Mutating a nanobody against the endonuclease RusA

The target was the crossover junction endodeoxyribonuclease RusA from Alphaproteobacteria, possibly a single domain of it: MVARMITVDLPFPPSVNNLFRNAQKGRVKTERYAEWANVAGWMLKSQKPGRVEGKFALALVVQRKDNRKRDIGNLLKAVEDLLVEHGVIQDDSLAERIHIAWGEAPEGCRVTVGAVS

The starting binder was a 125-residue nanobody: QVQLVESGGGSVQAGGSLRLSCAASGQNFIINLMGWFRQAPGKEREGVAALWYNTGRTYYADSVKGRFTVSLDNAKNTVYLQMNSLKPEDTALYYCAAYALDLDDPDDDDFPFYWGQGTQVTVSA

Folding the sequences together gives this model.
């Protein structure tokens, strides 16, 4: 179903530094990323999000889990790729604006995608 | 480290009920979600039911909706799966999973998944 705005809750995303490792055939998903993607994908589908066509704006709110220094910029890649894989967005290159912040997302992270135009 | 201990599997006739339990134990950890997955021979593992720890929000596979109930006892860090009106197609190895973080592990930035060893559920016609 095509929508103007979609909001979904996902488990806390893995850092981009932990998504891939080098292998003989090039880069492959880490086990941790593959497990997250399987579970998050099922959760995403269960929320029946629909899709946004064309250019979009994305907001990602991530729940702080402790006081360690963390690079919030590293938490976007897995989320975008999950949304592409499940057809919620067509391609991450269509993003016109991206906002990422720590905030209230008690289920881990909250992703909002809105049509731009 | 978080450890998961499953119990409650077994054999039952179609139409019967079983209750699975999964207790998470360890020191100084947080849990993002817990859930139940199952794998029948020759099939891929599939989600059955899940519960978000902080909100209590639940999710169910369409095939079990209305028959299975996931619930949480926060005091014991234990998730339950009440399975009613069981069918032969529910036969599978049922796994508990937890997406959790050990707060005492300084080297781990991401939540790992912890999986139980699985408990067999067999439903005869």
């Amino acid at each position: 179903m095509v929508a103007r705005m979609i909001t979904v809750d996902l488990p806390f995303p893995p850092s981009v530094n932990n998504l891939f490792r080098n292998a003989q055939k090039g880069r492959v998903k880490t086990e941790r990323y593959a497990e997250w993607a399987n579970v998050a994908g099922w959760m995403l589908k269960s929320q029946k999000p629909g899709r946004v066509e064309g250019k979009f704006a994305l907001a990602l709110v991530v729940q702080r889990k402790d006081n360690r220094k963390r690079d919030i910029g590293n938490l976007l890649k897995a989320v975008e790729d999950l949304l592409v894989e499940h057809g919620v967005i067509q391609d991450d290159s269509l993003a016109e604006r991206i906002h990422i912040a720590w905030g209230e997302a008690p289920e881990g992270c909250r992703v909002t995608v809105g049509a731009v135009s | 480290q978080v450890q998961l201990v499953e119990s409650g599997g077994g054999s039952v006739q179609a139409g019967g009920s079983l209750r699975l339990s999964c207790a998470a134990s360890g020191q100084n950890f947080i849990i993002n979600l817990m859930g139940w997955f199952r794998q029948a021979p020759g099939k891929e593992r599939e989600g059955v039911a899940a519960l978000w720890y902080n909100t209590g929000r639940t999710y169910y596979a369409d095939s079990v909706k209305g028959r299975f109930t996931v619930s949480l006892d926060n005091a014991k860090n234990t998730v339950y799966l009440q399975m009613n009106s069981l069918k032969p197609e529910d036969t599978a190895l049922y796994y508990c999973a937890a997406y959790a973080l050990d707060l005492d592990d300084p080297d781990d930035d991401d939540f790992p998944f912890y999986w139980g060893q699985g408990t067999q559920v067999t439903v005869s016609a």

The site on RusA combined a strand and loop running from D9 to P14, a helical face bearing R32, E35, W36, V39, W42, M43, S46 and Q47, a mostly basic loop from K65 to R70, and a loop from P106 to G108. Residues are numbered sequentially along each chain, with no antibody numbering scheme. Nothing was measured in a lab: every structure and every effect described here was computed. Each step was made on, and compared with, the parent sequence, meaning the best design up to that point.

1. W52F, in CDR2, was predicted to boost binding. The tryptophan had rested against target residues D9, L10, P11 and E107. Phenylalanine kept L10, P11 and E107 and traded D9 for M43, while the binder's Y59 picked up packing on target W42 and a hydrogen bond to target Q47. The smaller ring probably sat more comfortably in the nonpolar patch formed by the target's leucine, proline and methionine. F52 became part of the parent sequence.

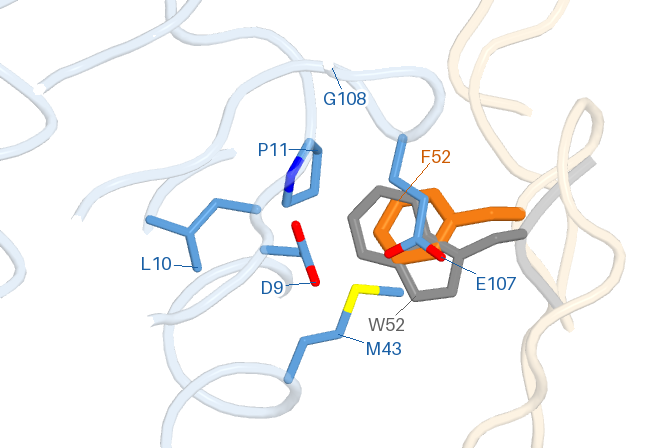
W52F near target D9, L10, P11, M43, E107 and G108, with the old side chain in gray, the new one in orange and target residues in blue. Only one of the repeated predictions is pictured each time, with dashes for its possible hydrogen bonds; the description keeps to bonds found in a majority of the models.

2. L103F, in CDR3, was predicted to be harmless, leaving binding about where it was. Leucine had only grazed target K65, D66 and R68. Phenylalanine settled against D66, and the binder's R57 gained contact with target Q47. A ring beside a charged loop presumably had little nonpolar surface to bury, so the parent sequence kept L103.

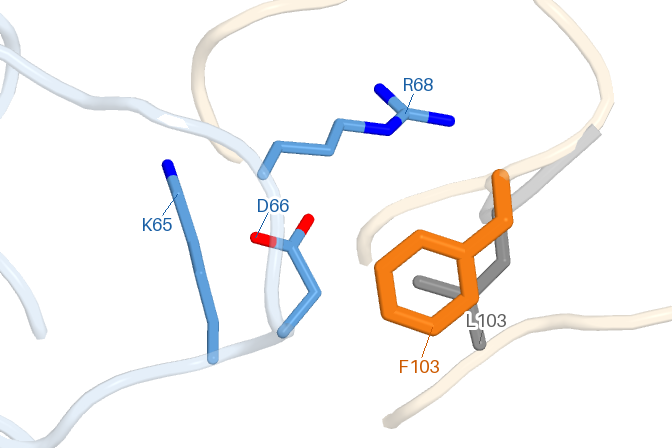
L103F with target K65, D66 and R68.

3. L103W+F113H, both in CDR3, was predicted to diminish binding sharply. W103 lay on target D66 and R68, which leucine had hardly reached. F113 had covered E35, W36 and V39 on the target helix, whereas histidine retained only E35. In CDR1, the binder's L33 came away from target P11 and M43, and its N32 lost the hydrogen bond to the backbone of target F12. Uncovering nonpolar helix surface was a plausible cause, though this step alone could not separate the two mutations. Neither was kept.

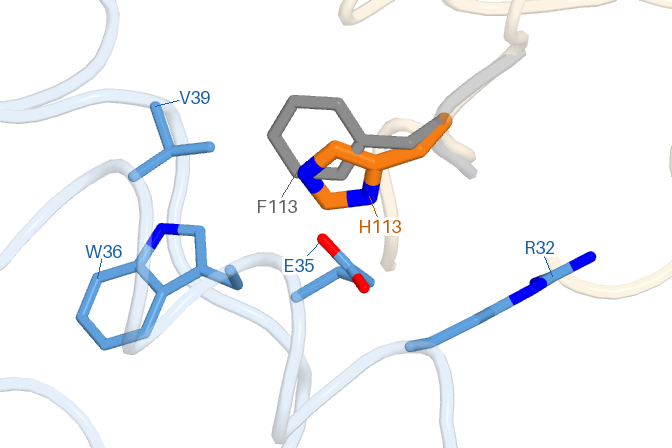
F113H with target R32, E35, W36 and V39.

4. F52W+P106Q was predicted to be very harmful. The restored tryptophan in CDR2 touched the same target residues as phenylalanine (L10, P11, M43 and E107), and binder position 106 in CDR3 only brushed target R68 with either side chain. Elsewhere, the binder's Y59 lost its bond to target Q47, and its D110 and P112 lost their contacts with target R32. Step 1 suggested that the tryptophan explained part of the drop. Removing a proline might also have loosened CDR3, but P106Q was never tried alone, and both mutations were discarded.

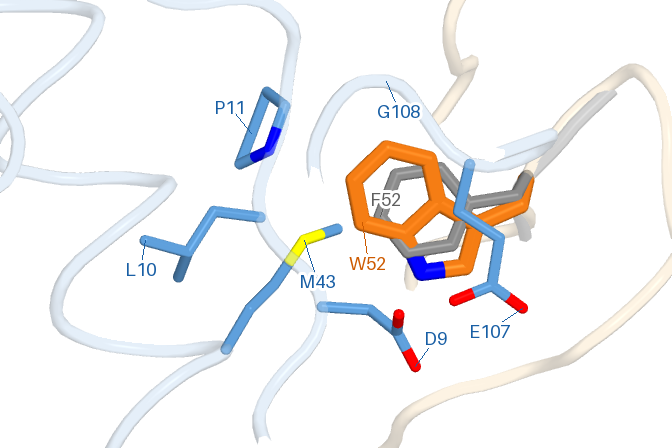
F52W with target D9, L10, P11, M43, E107 and G108.

5. D110V, in CDR3, came out as harmful in the prediction. Aspartate had packed on target P14 and N18 and hydrogen bonded to N18 and the S15 backbone, with its own backbone bonded to target R32. Valine touched P14, N18 and R32 without any of those bonds, and the binder's D109 lost its backbone bond to target R70. A branched, nonpolar side chain may have been an awkward occupant of this largely polar spot, taking up room while leaving its neighbors unpaired. The parent sequence was unchanged.

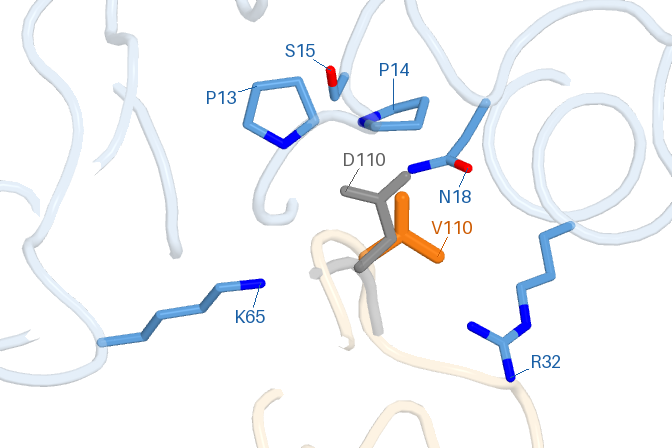
D110V with target P13, P14, S15, N18, R32 and K65.

6. For L33D, in CDR1, the prediction was greatly diminished binding. Leucine had sat on target P11 and M43, while aspartate found no lasting contact. The damage spread to its neighbors: the binder's F52 left target L10 and P11, and its N32 lost the bond to the target F12 backbone. A carboxylate is costly to strip of water, and this nonpolar patch likely offered nothing in return. L33 stayed.

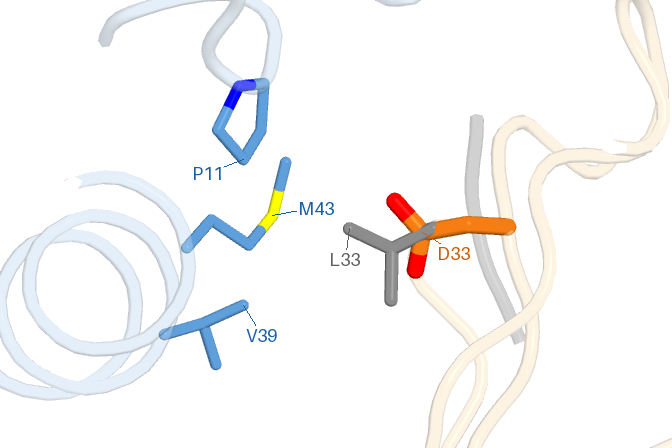
L33D with target P11, V39 and M43.

7. F52D was predicted to diminish binding. Of the ring's partners on the target, L10, P11 and M43 were all lost, leaving only E107, which now faced another negative charge. The binder's Y59 also shifted, giving up target S46 and Q47 and bonding to E107. Lost nonpolar packing, perhaps compounded by repulsion, was the likely cost, and the mutation was dropped.

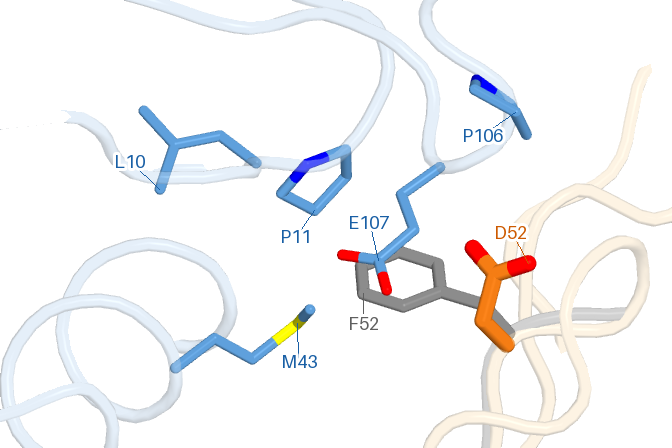
F52D with target L10, P11, M43, P106 and E107.

8. F52R, with the opposite charge, was predicted to be severely harmful. Arginine also touched only target E107 and formed no salt bridge with it. The binder's N32 lost its bonds to the backbone of target F12 and E107, and its L33 left target P11. A new salt bridge between binder D62 and target K48 did not make up for this. Position 52 appeared to depend on covering the nonpolar patch much more than on matching the nearby acid, so F52 remained.

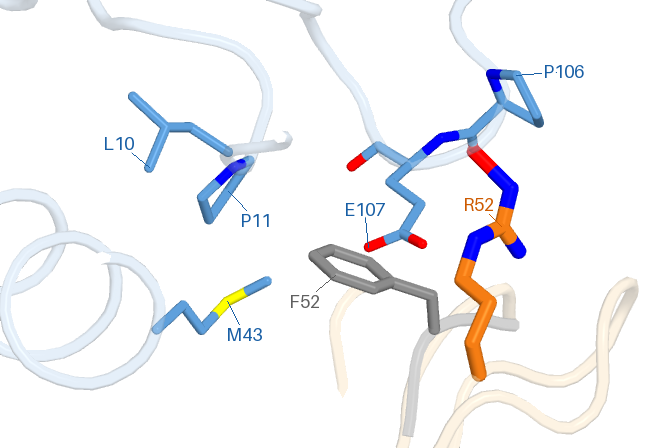
F52R with target L10, P11, M43, P106 and E107.

9. Y99K+D105S, both in CDR3, was expected to diminish binding by a wide margin. Lysine preserved tyrosine's packing on target P11 and F12 and its bond to the F12 backbone, but it missed target W36. S105 made a backbone bond to target R68, which D105 had scarcely touched in the parent sequence. Replacing an aromatic ring with a charge among nonpolar residues looked the likelier problem, although removing an acid near the basic loop could also have contributed. The pair was set aside with that question open.

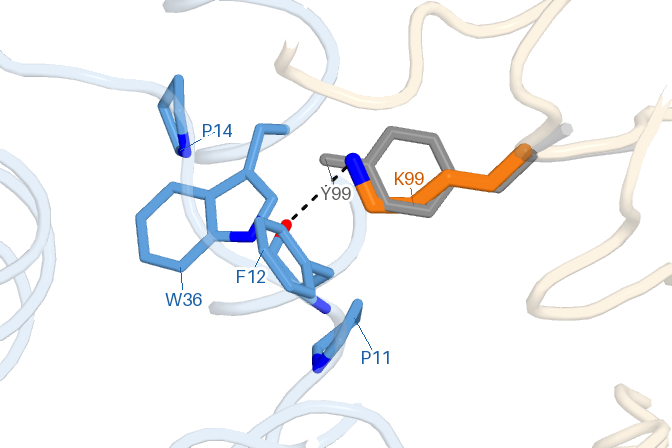
Y99K with target P11, F12, P14 and W36.

10. F113H on its own was predicted to be very harmful. This time histidine touched target R32, E35 and W36 and hydrogen bonded to E35, but it again lost V39. The binder's L33 slipped off target M43, and its F52 off target L10. The smaller, more polar ring seemed a poor cover for this part of the helix, even with an added hydrogen bond. F113H was therefore sufficient to account for a large drop like that in step 3, and the parent sequence kept phenylalanine.

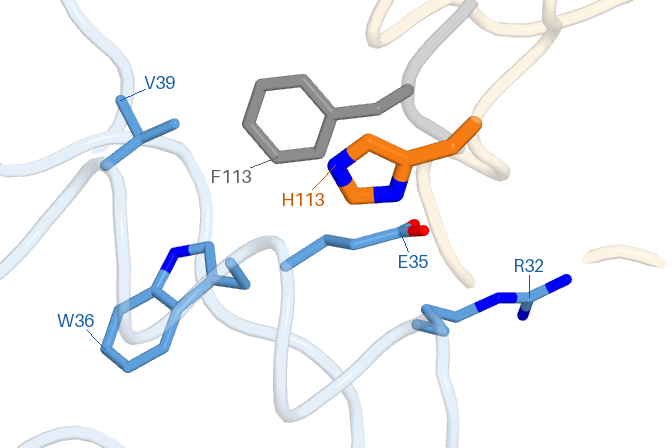
F113H with target R32, E35, W36 and V39.

11. N32M+A50L, in CDR1 and CDR2 respectively, brought a large predicted loss of binding. Asparagine had hydrogen bonded to the backbone of target F12 and E107. Methionine could not replace those bonds and merely skimmed target P106. L50 added target M43 to alanine's contact with target W42, but the binder's L33 lost both P11 and M43. Either the missing polar anchor or crowding by the larger leucine could have been responsible, and neither mutation was carried forward.

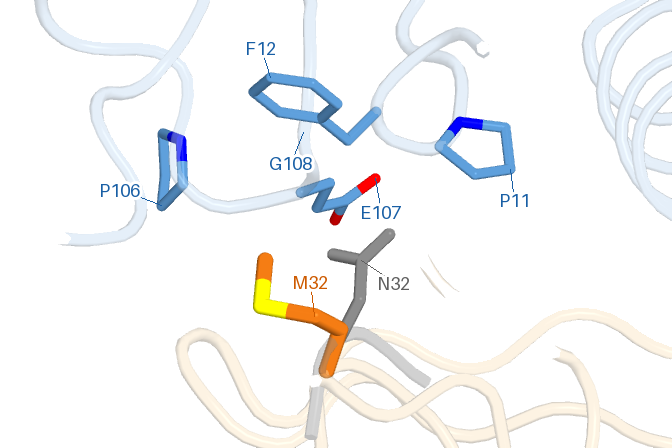
N32M with target P11, F12, P106, E107 and G108.

12. F111Y, in CDR3, was predicted to be harmful. Both rings packed on target F12 and K65, and nothing shifted elsewhere, so the contacts did not explain the result. The added hydroxyl may simply have lacked a partner. F111 was retained.

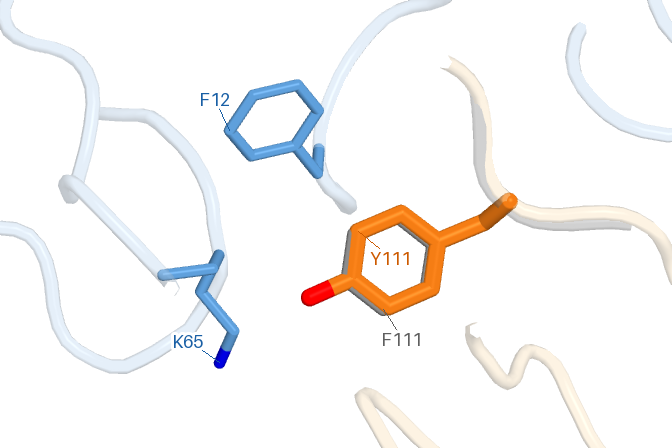
F111Y with target F12 and K65.

13. F52E was predicted to diminish binding greatly. Like aspartate and arginine, glutamate lost target L10, P11 and M43 and touched only E107. Nearby in CDR2, N54 stopped packing on target P106, T55 lost its bond to target E107, and Y59 lost its bond to target Q47. Charges of either sign had now fared badly here, which supported the need for a nonpolar side chain. The parent sequence again kept F52.

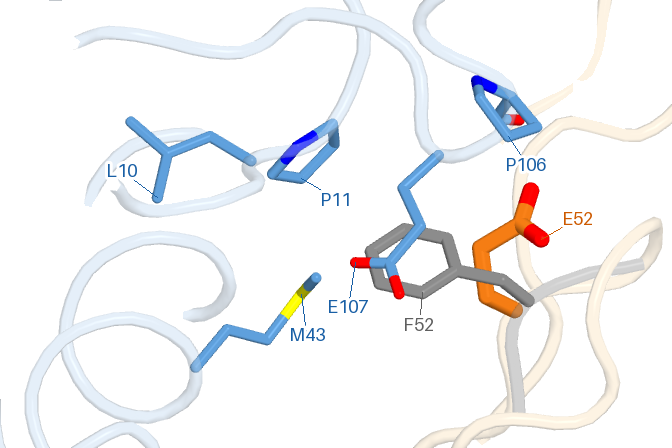
F52E with target L10, P11, M43, P106 and E107.

14. Y59F, in CDR2, was predicted to be helpful. The ring still lay across target W42, M43, S46 and Q47, although the hydrogen bond to Q47 disappeared with the hydroxyl. Other binder residues gained packing: N32 on target P11, L33 on target V39 and R57 on target Q47. The ring was apparently the useful part of the tyrosine, and removing the hydroxyl may have let the surrounding surfaces fit more closely. F59 joined F52 in the parent sequence.

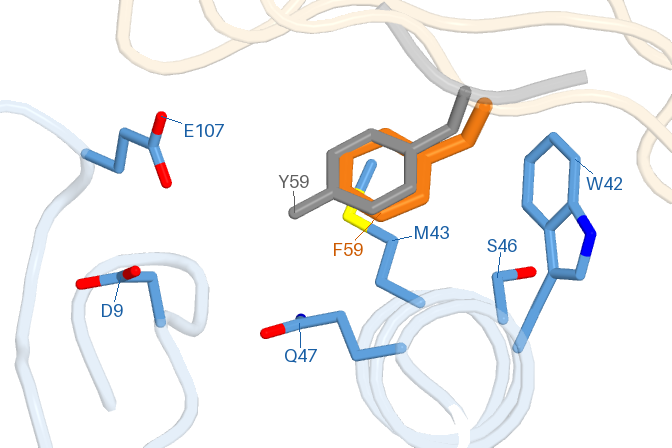
Y59F with target D9, W42, M43, S46, Q47 and E107.

15. D110G+P112Q, both in CDR3, was predicted to boost binding. Glycine gave up aspartate's contacts with target P14, S15 and N18 and stayed only in light touch with target R32. Q112 packed on R32 as proline had. The binder's D109 gained packing on target R68, while its L33 lost target V39. Both mutations allow more backbone freedom, which may have helped CDR3 settle against the basic loop, though neither could be credited alone. Aspartate's bonds were evidently dispensable in this setting, hinting that valine's bulk or shape had been part of the trouble in step 5. Both mutations were kept.

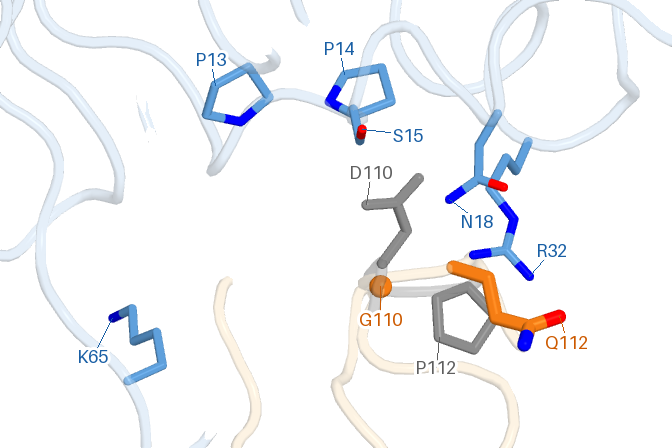
D110G+P112Q with target P13, P14, S15, N18, R32 and K65.

The best design overall was W52F+Y59F+D110G+P112Q. It had a confidently modelled interface and was predicted to bind far better than the starting nanobody. Its sequence was: QVQLVESGGGSVQAGGSLRLSCAASGQNFIINLMGWFRQAPGKEREGVAALFYNTGRTFYADSVKGRFTVSLDNAKNTVYLQMNSLKPEDTALYYCAAYALDLDDPDDDGFQFYWGQGTQVTVSA

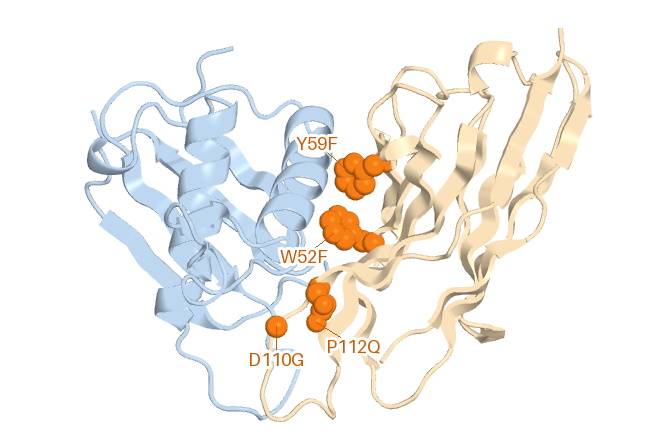
The final complex, with the target in pale blue, the binder in pale orange and the side chains that differ from the start as orange spheres.

For this target, the predictions favored nonpolar cover over the strand and helix. That meant binder L33 and F52 on the patch around target P11 and M43, F59 on target W42 and M43, F111 on target F12 and K65, and F113 by target V39. Phenylalanine did better than tryptophan at 52, tyrosine at 59 and 111, and histidine at 113. Binder N32 and Y99, both bonded to the target F12 backbone, and the small A50 also looked worth keeping, though each was changed only as part of a pair.

Around that core, the final model paired charges: binder R57 with target D9 and E107, binder D108 with target R32, and binder D109 with target R70. These binder residues were never mutated, so their importance was untested. In CDR3, the predictions favored G110 together with Q112 and showed no gain from phenylalanine at 103. They argued against an acid at 33, either charge at 52, valine at 110, and giving up nonpolar packing at 113 for a hydrogen bond.